Biochemist: An arginine on a loop of our target, a MoaD/ThiS family protein from Chloroflexota, meets both a glutamate and a tyrosine of the starting antibody Fv.

The target sequence is: MKVNFYATLRAIVGTKTVEIDLNHGATIEHLVHAIVKRYPALREQLIDEQGNLQGHIHIFVNGRDVYYLEKDYKTPLQAEDRIDIFPPVGGGQTA

The starting Fv is: VH: EVQLVQSGAEVKKPGSSVKVSCKASGGSVNKNAISWVRQAPGQGLEWMGVIIAILGYENYAQKFQGRVTITADESTSTAYMELSSLRSEDTAVYYCARGPYGSFGIGYWGQGTLVTVSS VL: NFMLTQPHSVSESPGKTVTISCTRSSGNIGREYVQWYQQRPGSAPTTVIYENKPFPSGVPDRFSGSIDSSSNSASLTISGLKTEDEADYYCQSTDNRTYEGVFGGGTKLTVL

Structure prediction before any mutation:
């Protein structure tokens, strides 16, 4: 499936779009762990110290924020799904 | 509950630019998708672009690439659409629209702003 | 981008049911959410269907949206037609490749 990275995540990956191969029935949680395995520099951005997904990232599946989906991070994915991953808006620190 | 109030009608000459404002009452413009859609006289709706300011995301229809810029100002709860190099074919009513949280879509509509481009 | 094709006009009598179609030219409409907008003459559009379901505020429950994956189409169904339903109706969906919003050409509903 195609995964798009934005802002600081894109800078870390070095490109906007990557292809990630997952087994049938894989969930968003499985996708995030597969991404971190391929791009270890993303670990602290996407996963906390307990191995759970960071609460401040925005993951969209076909234009819907995962938090808005009924099954949250356990939402099953399909190969043609479009995934967009945004970091928290960290550039919002004020002087 | 959510209201989008746009700036007033404008008359422009070919080759000039227009900047239409869209103020969200009772809230922020940076957390939700703000889209711009236009409608030429007697024609259908035409999508121009979207911003999601909190995500640093913007996207424009290919037709308007290089001529349109969408911005958001959190301090005034106002989004803007600027269209440059105006032509007579750009005569239309321009709408801003706000999507529900967590979506790229269009939910609530502003009242529209007529922009007339006349030679 | 794909196209969304709507009939130019439909008509039906008060109290009856009408269905307005919206056919997607390529890709799978069942993979995307479809919105429907109502626009009365001289007015801004209003949302009647959002993400295939009635919009939460101000929309009568006689408005409904559906998806038919086999025909690659969406439908807006309005039951118990009233004269106030006379308007233009636009479907809209997002292109998964370009992220552009794509509108149908619009359908003029006449209530006779």
């Amino acid at each position: 499936m195609k995964v798009n990275f934005y802002a600081t995540l894109r800078a870390i990956v070095g490109t906007k779009t990557v292809e990630i191969d997952l087994n049938h029935g894989a969930t968003i949680e499985h996708l995030v762990h597969a991404i971190v395995k391929r791009y270890p520099a993303l670990r602290e951005q996407l996963i906390d110290e307990q191995g759970n997904l960071q609460g401040h990232i925005h993951i969209f599946v076909n234009g819907r924020d995962v938090y808005y989906l009924e099954k949250d991070y356990k939402t099953p994915l399909q190969a043609e799904d479009r995934i967009d991953i945004f970091p928290p808006v960290g550039g919002g620190q004020t002087a | 509950e959510v209201q989008l109030v746009q700036s007033g009608a404008e008359v422009k000459k070919p080759g000039s630019s227009v900047k239409v404002s869209c103020k969200a009452s009772g809230g922020s413009v940076n957390k939700n998708a703000i889209s711009w859609v236009r409608q030429a006289p007697g024609q259908g709706l035409e999508w121009m672009g979207v911003i999601i300011a909190i995500l640093g995301y913007e996207n424009y229809a290919q037709k308007f690439q290089g001529r349109v810029t969408i911005t958001a100002d959190e301090s005034t709860s106002t989004a803007y659409m600027e269209l440059s190099s105006l032509r007579s074919e750009d005569t239309a009513v321009y709408y801003c629209a706000r999507g529900p949280y967590g979506s790229f879509g269009i939910g609530y509509w502003g009242q529209g702003t007529l922009v007339t481009v006349s030679s | 981008n794909f196209m969304l094709t709507q009939p130019h006009s439909v008509s039906e009598s008060p109290g009856k049911t009408v269905t307005i179609s919206c056919t997607r030219s390529s890709g799978n409409i069942g993979r995307e959410y479809v919105q429907w907008y109502q626009q009365r003459p001289g007015s801004a559009p209003t949302t009647v269907i959002y993400e295939n379901k009635p919009f939460p505020s101000g929309v009568p429950d006689r408005f409904s949206g559906s998806i038919d994956s086999s025909s690659n189409s969406a439908s807006l169904t309005i039951s118990g037609l009233k004269t106030e339903d006379e308007a233009d109706y636009y479907c809209q969906s997002t292109d998964n490749r370009t992220y552009e919003g794509v509108f149908g050409g619009g359908t003029k509903l006449t209530v006779l």

I'll mark antibody residues VH or VL and leave target residues bare, numbering sequentially along each chain. How do the partners fit together?

Structural biologist: Every structure and binding effect here comes from computed models of the complex, with nothing measured. That arginine is R64. The VH loops cover a largely hydrophobic patch formed by Y6, H58, F60, F86 and V89, while VL faces more polar residues, including R64, D81, R82 and D84.

Biochemist: In CDR-L1, VL Y33 lies against R64. What does VL Y33E do?

Structural biologist: Predicted binding is essentially unchanged, so the start remains the running best. The glutamate hardly reaches R64 and forms no salt bridge. Elsewhere, VH Y101 meets L69, and D84 trades its contacts with VL Y99 for one with VH F104. Opposite charges need not pair just because they are neighbours.

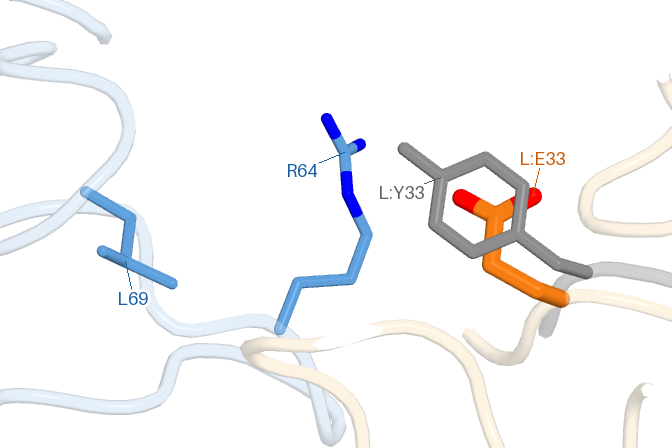
VL Y33E near R64 and L69, with the old side chain gray, the new one orange and target residues blue. Only one of the repeated predictions is pictured each time, with dashes for its possible hydrogen bonds; only those that persist from model to model count as bonds in the text.

Biochemist: VL Y99, in CDR-L3, hydrogen-bonds to N4 and D84 and rests on R82 and D84. How does VL Y99K fare?

Structural biologist: It is predicted to bind far worse. No reliable pose emerges, so any reason is an inference, but lysine gives up the ring and would bring a positive charge close to R82.

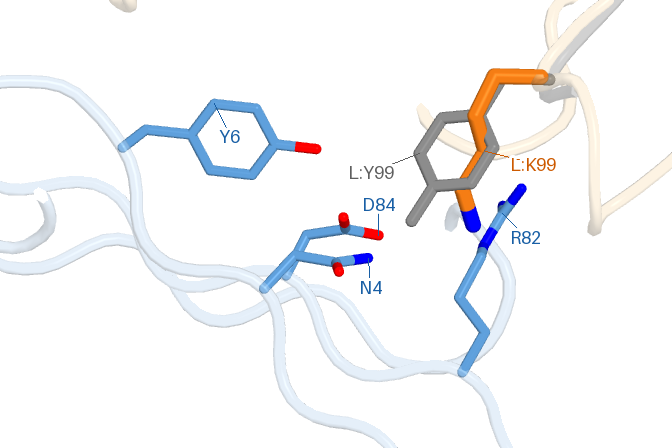
VL Y99K laid onto the running best's pose, with N4, Y6, R82 and D84.

Biochemist: In CDR-H3, the backbone of VH G102 hydrogen-bonds to the backbone of D65. What about VH G102N?

Structural biologist: That substitution is predicted to destabilize the complex severely, and the antibody's placement becomes uncertain. Glycine needs little room and allows unusual backbone angles, either of which may matter where two main chains meet.

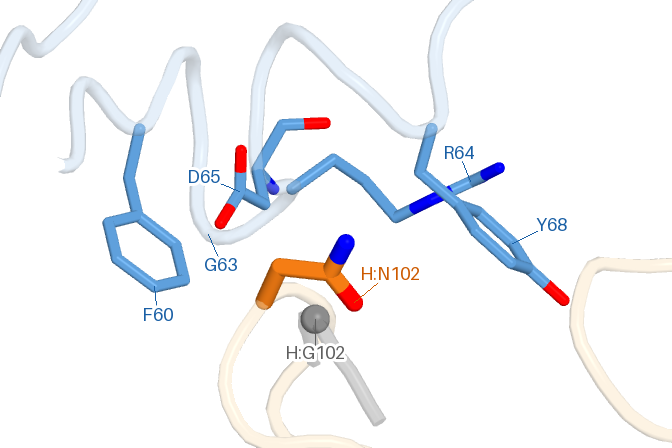
VH G102N superimposed on the running best's pose, near G63, R64, D65 and Y68.

Biochemist: VL aside, CDR-H2 also reaches the target, with VH L55 sitting on H58, F60 and F86. What happens with VH L55Y?

Structural biologist: Predicted binding stays about the same, and leucine is retained. Tyrosine covers the same three strand residues and adds a hydrogen bond to H58. That bond may only repay the cost of taking its partners out of water.

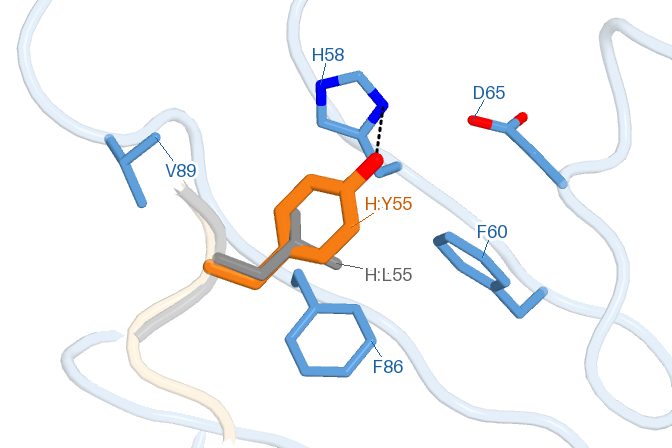
VH L55Y with H58, F60 and F86.

Biochemist: Back at VL Y99, with its contacts to N4, R82 and D84, what does VL Y99H give?

Structural biologist: A large reduction in predicted binding, with no trustworthy pose. Histidine is aromatic but shorter and more polar, so it probably cannot reproduce the tyrosine's hydrogen bonds.

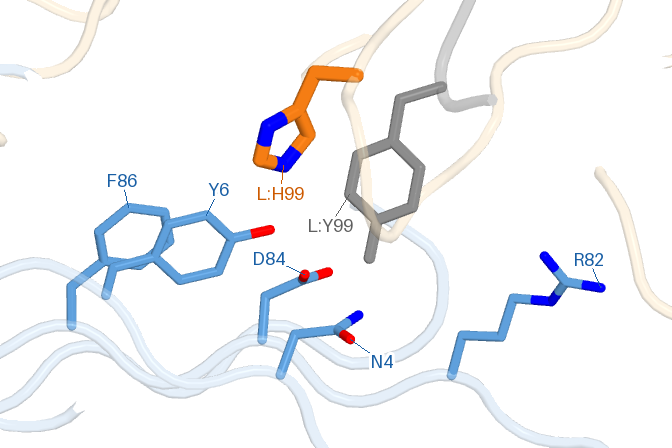
VL Y99H among N4, Y6, R82, D84 and F86.

Biochemist: And VL Y99Q, which offers those same partners an amide?

Structural biologist: This candidate is also expected to bind much worse, and its contacts cannot be assigned. A flexible polar side chain may lose water here without finding well-placed partners.

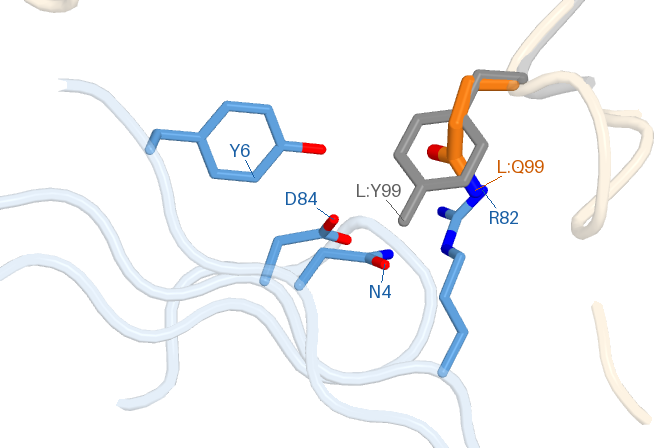
VL Y99Q overlaid on the running best's pose, beside N4, Y6, R82 and D84.

Biochemist: VL Y99A puts a methyl group in place of that tyrosine. What follows?

Structural biologist: Predicted binding is improved, and this becomes the running best. Alanine keeps only the R82 contact, while VH F104 now rests on D84 and VH Y101 on L69. Perhaps a small side chain lets the interface settle without burying an unsatisfied polar group, as lysine, histidine and glutamine might. Both VH contacts also appear with VL Y33E, though, so they cannot be the whole explanation.

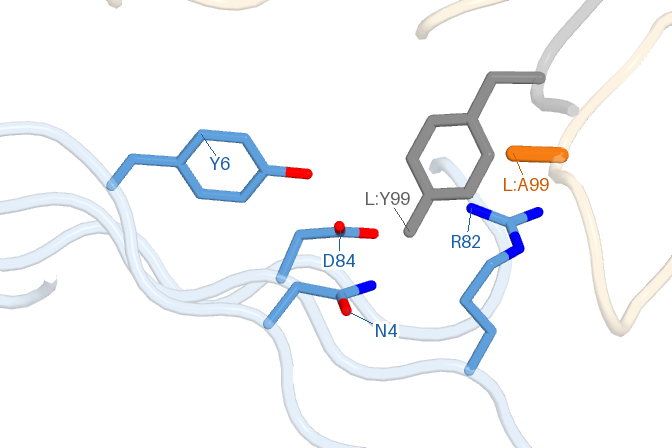
VL Y99A with N4, Y6, R82 and D84.

Biochemist: VL E51, in CDR-L2, lies against R64 and forms a salt bridge with it. How does VL E51Q compare?

Structural biologist: Predicted binding is sharply reduced, and no dependable pose results. Glutamine has nearly the same shape without the charge, so this design may rely on the salt bridge, or the amide itself may sit poorly beside R64.

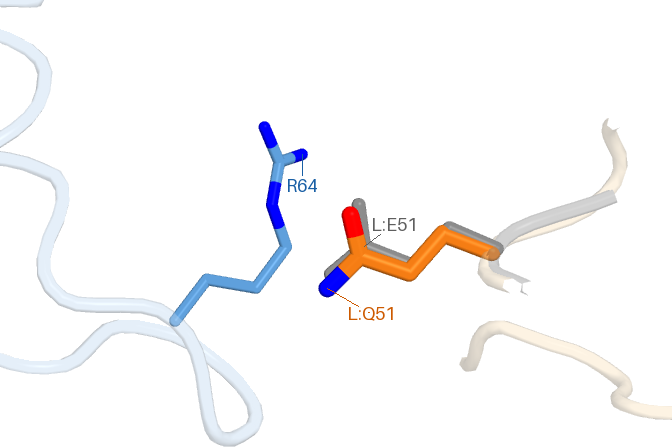
VL E51Q placed on the running best's pose, next to R64.

Biochemist: VL D95 in CDR-L3 only grazes R82. What is the effect of VL D95W?

Structural biologist: It is predicted to destabilize the complex greatly, leaving the binding geometry unresolved. Tryptophan may be too bulky, or aspartate may help shape the loop. The slight original contact doesn't explain so large a loss.

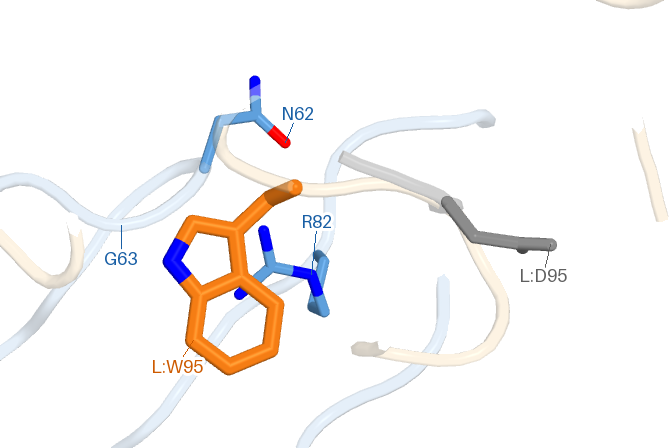
VL D95W laid onto the running best's pose, with N62, G63 and R82.

Biochemist: In the running best, VL E32 of CDR-L1 touches N62 and makes a salt bridge with R82. What about VL E32N?

Structural biologist: The candidate is predicted to bind better, so the substitution is carried forward with VL Y99A. Asparagine merely brushes N62, and both the salt bridge and a hydrogen bond from VL Y33 to R64 are gone. However, VL N96 now hydrogen-bonds to N62 and lies against R82. The shorter, neutral residue seems to let CDR-L3 take over those two partners.

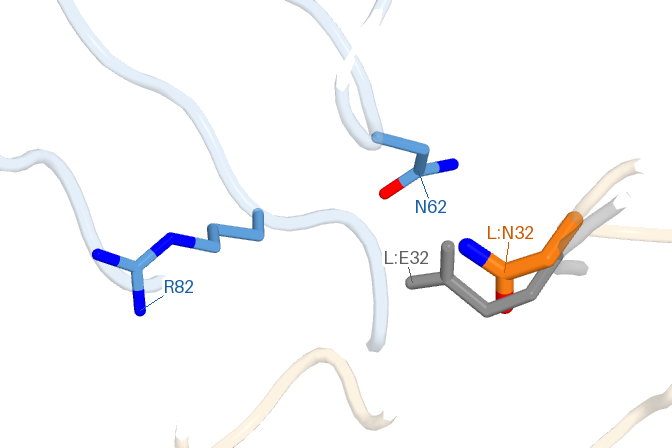
VL E32N beside N62 and R82.

Biochemist: VL T94, in CDR-L3, has no consistent contact with the target. What does VL T94L do?

Structural biologist: It is predicted to stabilize the complex and joins the running best. Leucine reaches N62, probably because its longer side chain spans a gap that threonine leaves open. Even a polar loop residue offers surface for a hydrocarbon to lean on.

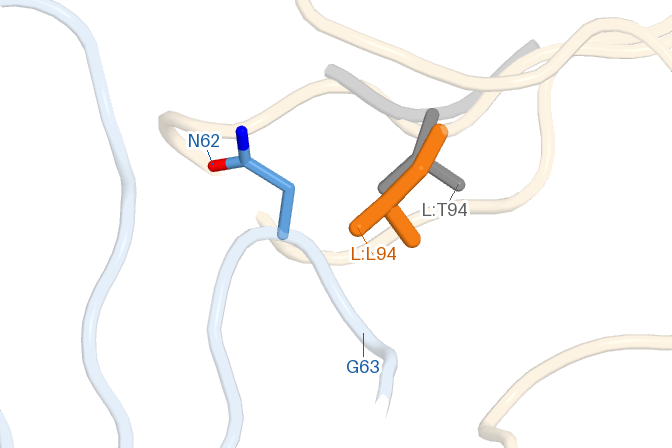
VL T94L with N62 and G63.

Biochemist: The backbone of VH G102 now hydrogen-bonds to R64 as well as D65. How does VH G102H fare?

Structural biologist: Predicted binding is greatly reduced. Histidine keeps the D65 bond and lies against D65 and L69, while VH Y101 gains contact with H58 and VL Y33 with R64. But VH residues 101 and 102 both lose their backbone bonds to R64, VH Y101 leaves Y68, and VH F104 leaves D84. The added side chain appears to shift CDR-H3 out of its seat.

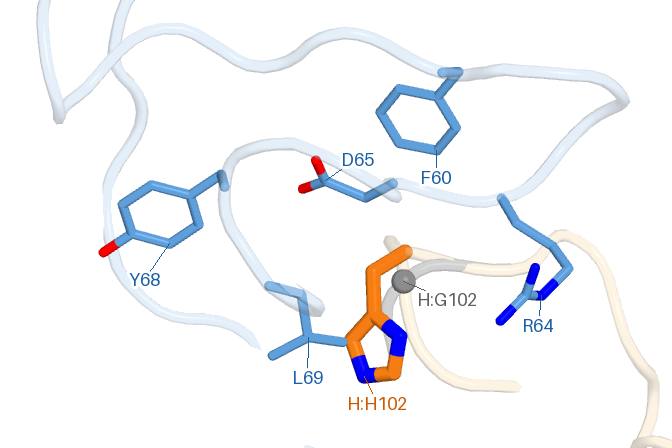
VH G102H among F60, R64, D65, Y68 and L69.

Biochemist: VL E51 still has its salt bridge to R64. What happens with VL E51M?

Structural biologist: Predicted binding is about level, so glutamate stays. Methionine scarcely meets R64, although VL Y33 now lies against that arginine. The two CDR-H3 backbone bonds to R64 disappear, and VH Y101 moves from Y68 to L69. The charge therefore looks dispensable here. Since the glutamine candidate lacks VL E32N and VL T94L, the contrast could reflect either the side chain or its surroundings.

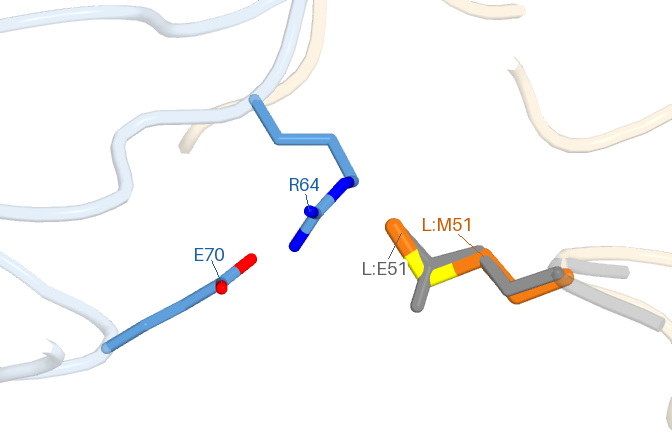
VL E51M near R64 and E70.

Biochemist: What about VH G102Q, at the glycine bonded to R64 and D65?

Structural biologist: It is predicted to bind far worse. The contacts change as they do with histidine, plus a hydrogen bond from VL R31 to Q78. Because VL E51M loses the same backbone bonds to R64 at little cost, crowding or strain in the loop is a likelier cause than those bonds alone.

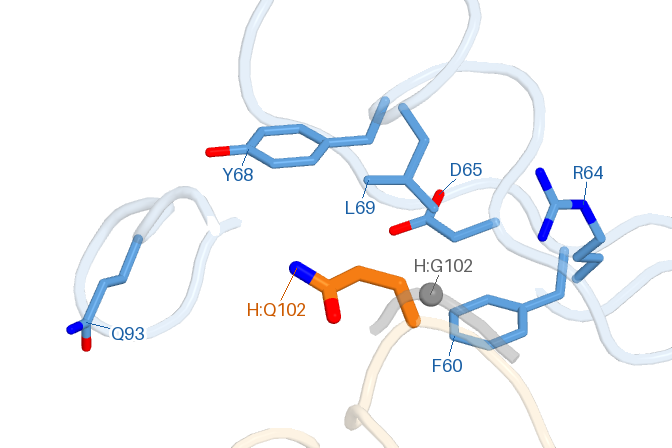
VH G102Q with F60, R64, D65, Y68 and L69.

Biochemist: VL R97, in CDR-L3, hydrogen-bonds to R82 through its backbone. What does reversing its charge with VL R97E do?

Structural biologist: There is no appreciable change in predicted binding, and arginine is kept. The bond to R82 survives, as suits a main-chain contact that asks little of the side chain. Around R64, CDR-H3 and VL Y33 rearrange as they do with VL E51M.

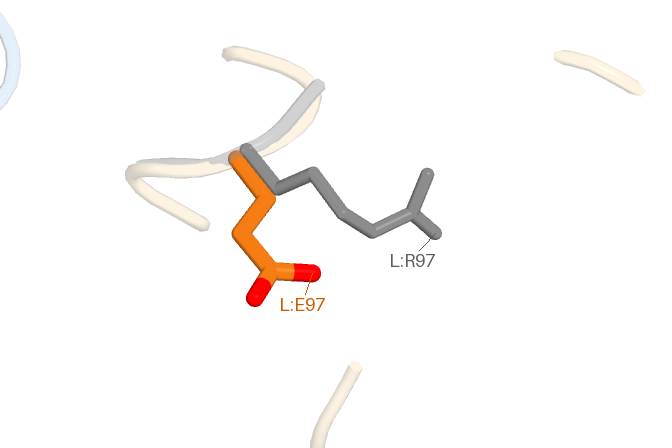
VL R97E, with no target residue close enough to be drawn.

Biochemist: VH Y101 in CDR-H3 makes a backbone hydrogen bond to R64 and rests on the helix residue Y68. How does VH Y101A compare?

Structural biologist: It is expected to bind about equally well, and the running best stands. Alanine preserves both contacts, suggesting that the ring contributes little.

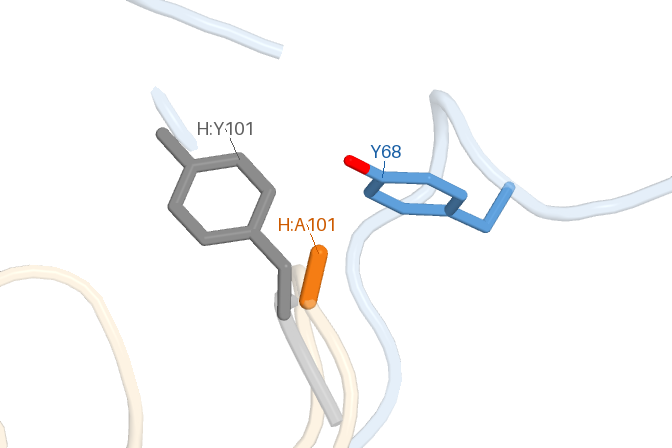
VH Y101A beside Y68.

Biochemist: VL R31 in CDR-L1 forms a salt bridge with D81, lies along Q78 and E80, and hydrogen-bonds to N62 through its backbone. What about VL R31A?

Structural biologist: Predicted binding is practically unchanged, so the substitution is not adopted. Alanine only skims N62 and E80, and the rearrangement of CDR-H3 and VL Y33 seen with VL E51M recurs. The contacts don't explain this tolerance, though the arginine's interactions may barely offset the cost of ordering and desolvating it.

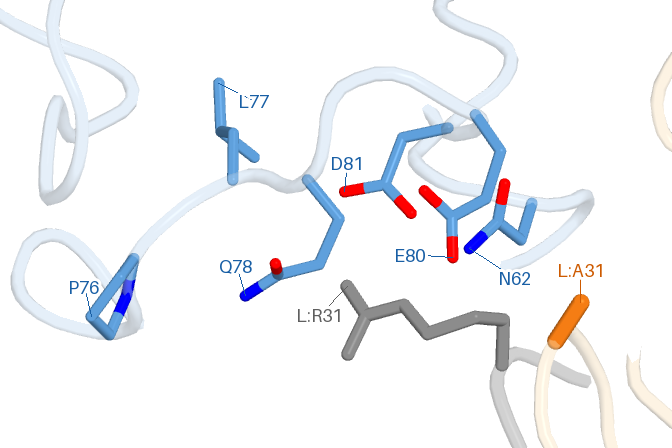
VL R31A with N62, Q78, E80 and D81.

Biochemist: Which candidate ranks highest overall?

Structural biologist: The one carrying VL E32N, VL T94L and VL Y99A, which is predicted to bind far better than the start and has a confidently modelled interface.

Its sequence is: VH: EVQLVQSGAEVKKPGSSVKVSCKASGGSVNKNAISWVRQAPGQGLEWMGVIIAILGYENYAQKFQGRVTITADESTSTAYMELSSLRSEDTAVYYCARGPYGSFGIGYWGQGTLVTVSS VL: NFMLTQPHSVSESPGKTVTISCTRSSGNIGRNYVQWYQQRPGSAPTTVIYENKPFPSGVPDRFSGSIDSSSNSASLTISGLKTEDEADYYCQSLDNRTAEGVFGGGTKLTVL

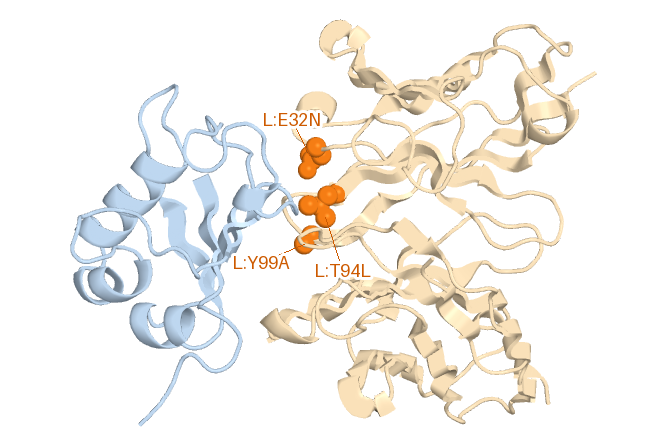
The whole final complex, with the target pale blue, the antibody pale orange and side chains that differ from the start as orange spheres.

Biochemist: So what does this target want from a binder?

Structural biologist: The predictions favor hydrophobic and aromatic cover over its strands and nearby loops: VH I54 on V89, VH L55 on H58, F60 and F86, VH Y57 on Y6 and F86, and VH F104 on F60, G63 and D84. Of these, only VH 55 is varied, and tyrosine serves about as well as leucine. The target loop from G63 to D65 is held largely by CDR-H3 backbone, with glycine favored at VH 102 and either tyrosine or alanine accepted at VH 101.

On the polar side, fit seems to count for more than the number of salt bridges. The models prefer alanine at VL 99 beside R82, leucine at VL 94 against N62, and asparagine at VL 32, with VL N96 engaging both of those target residues. Glutamate at VL 51 pairs with R64, though methionine is tolerated in the best design, and neither VL 31 nor VL 97 needs its arginine.

The predictions argue against asparagine, histidine or glutamine at VH 102, and against lysine, histidine or glutamine at VL 99. They also disfavor tryptophan at VL 95 and glutamine at VL 51, each judged in only one background.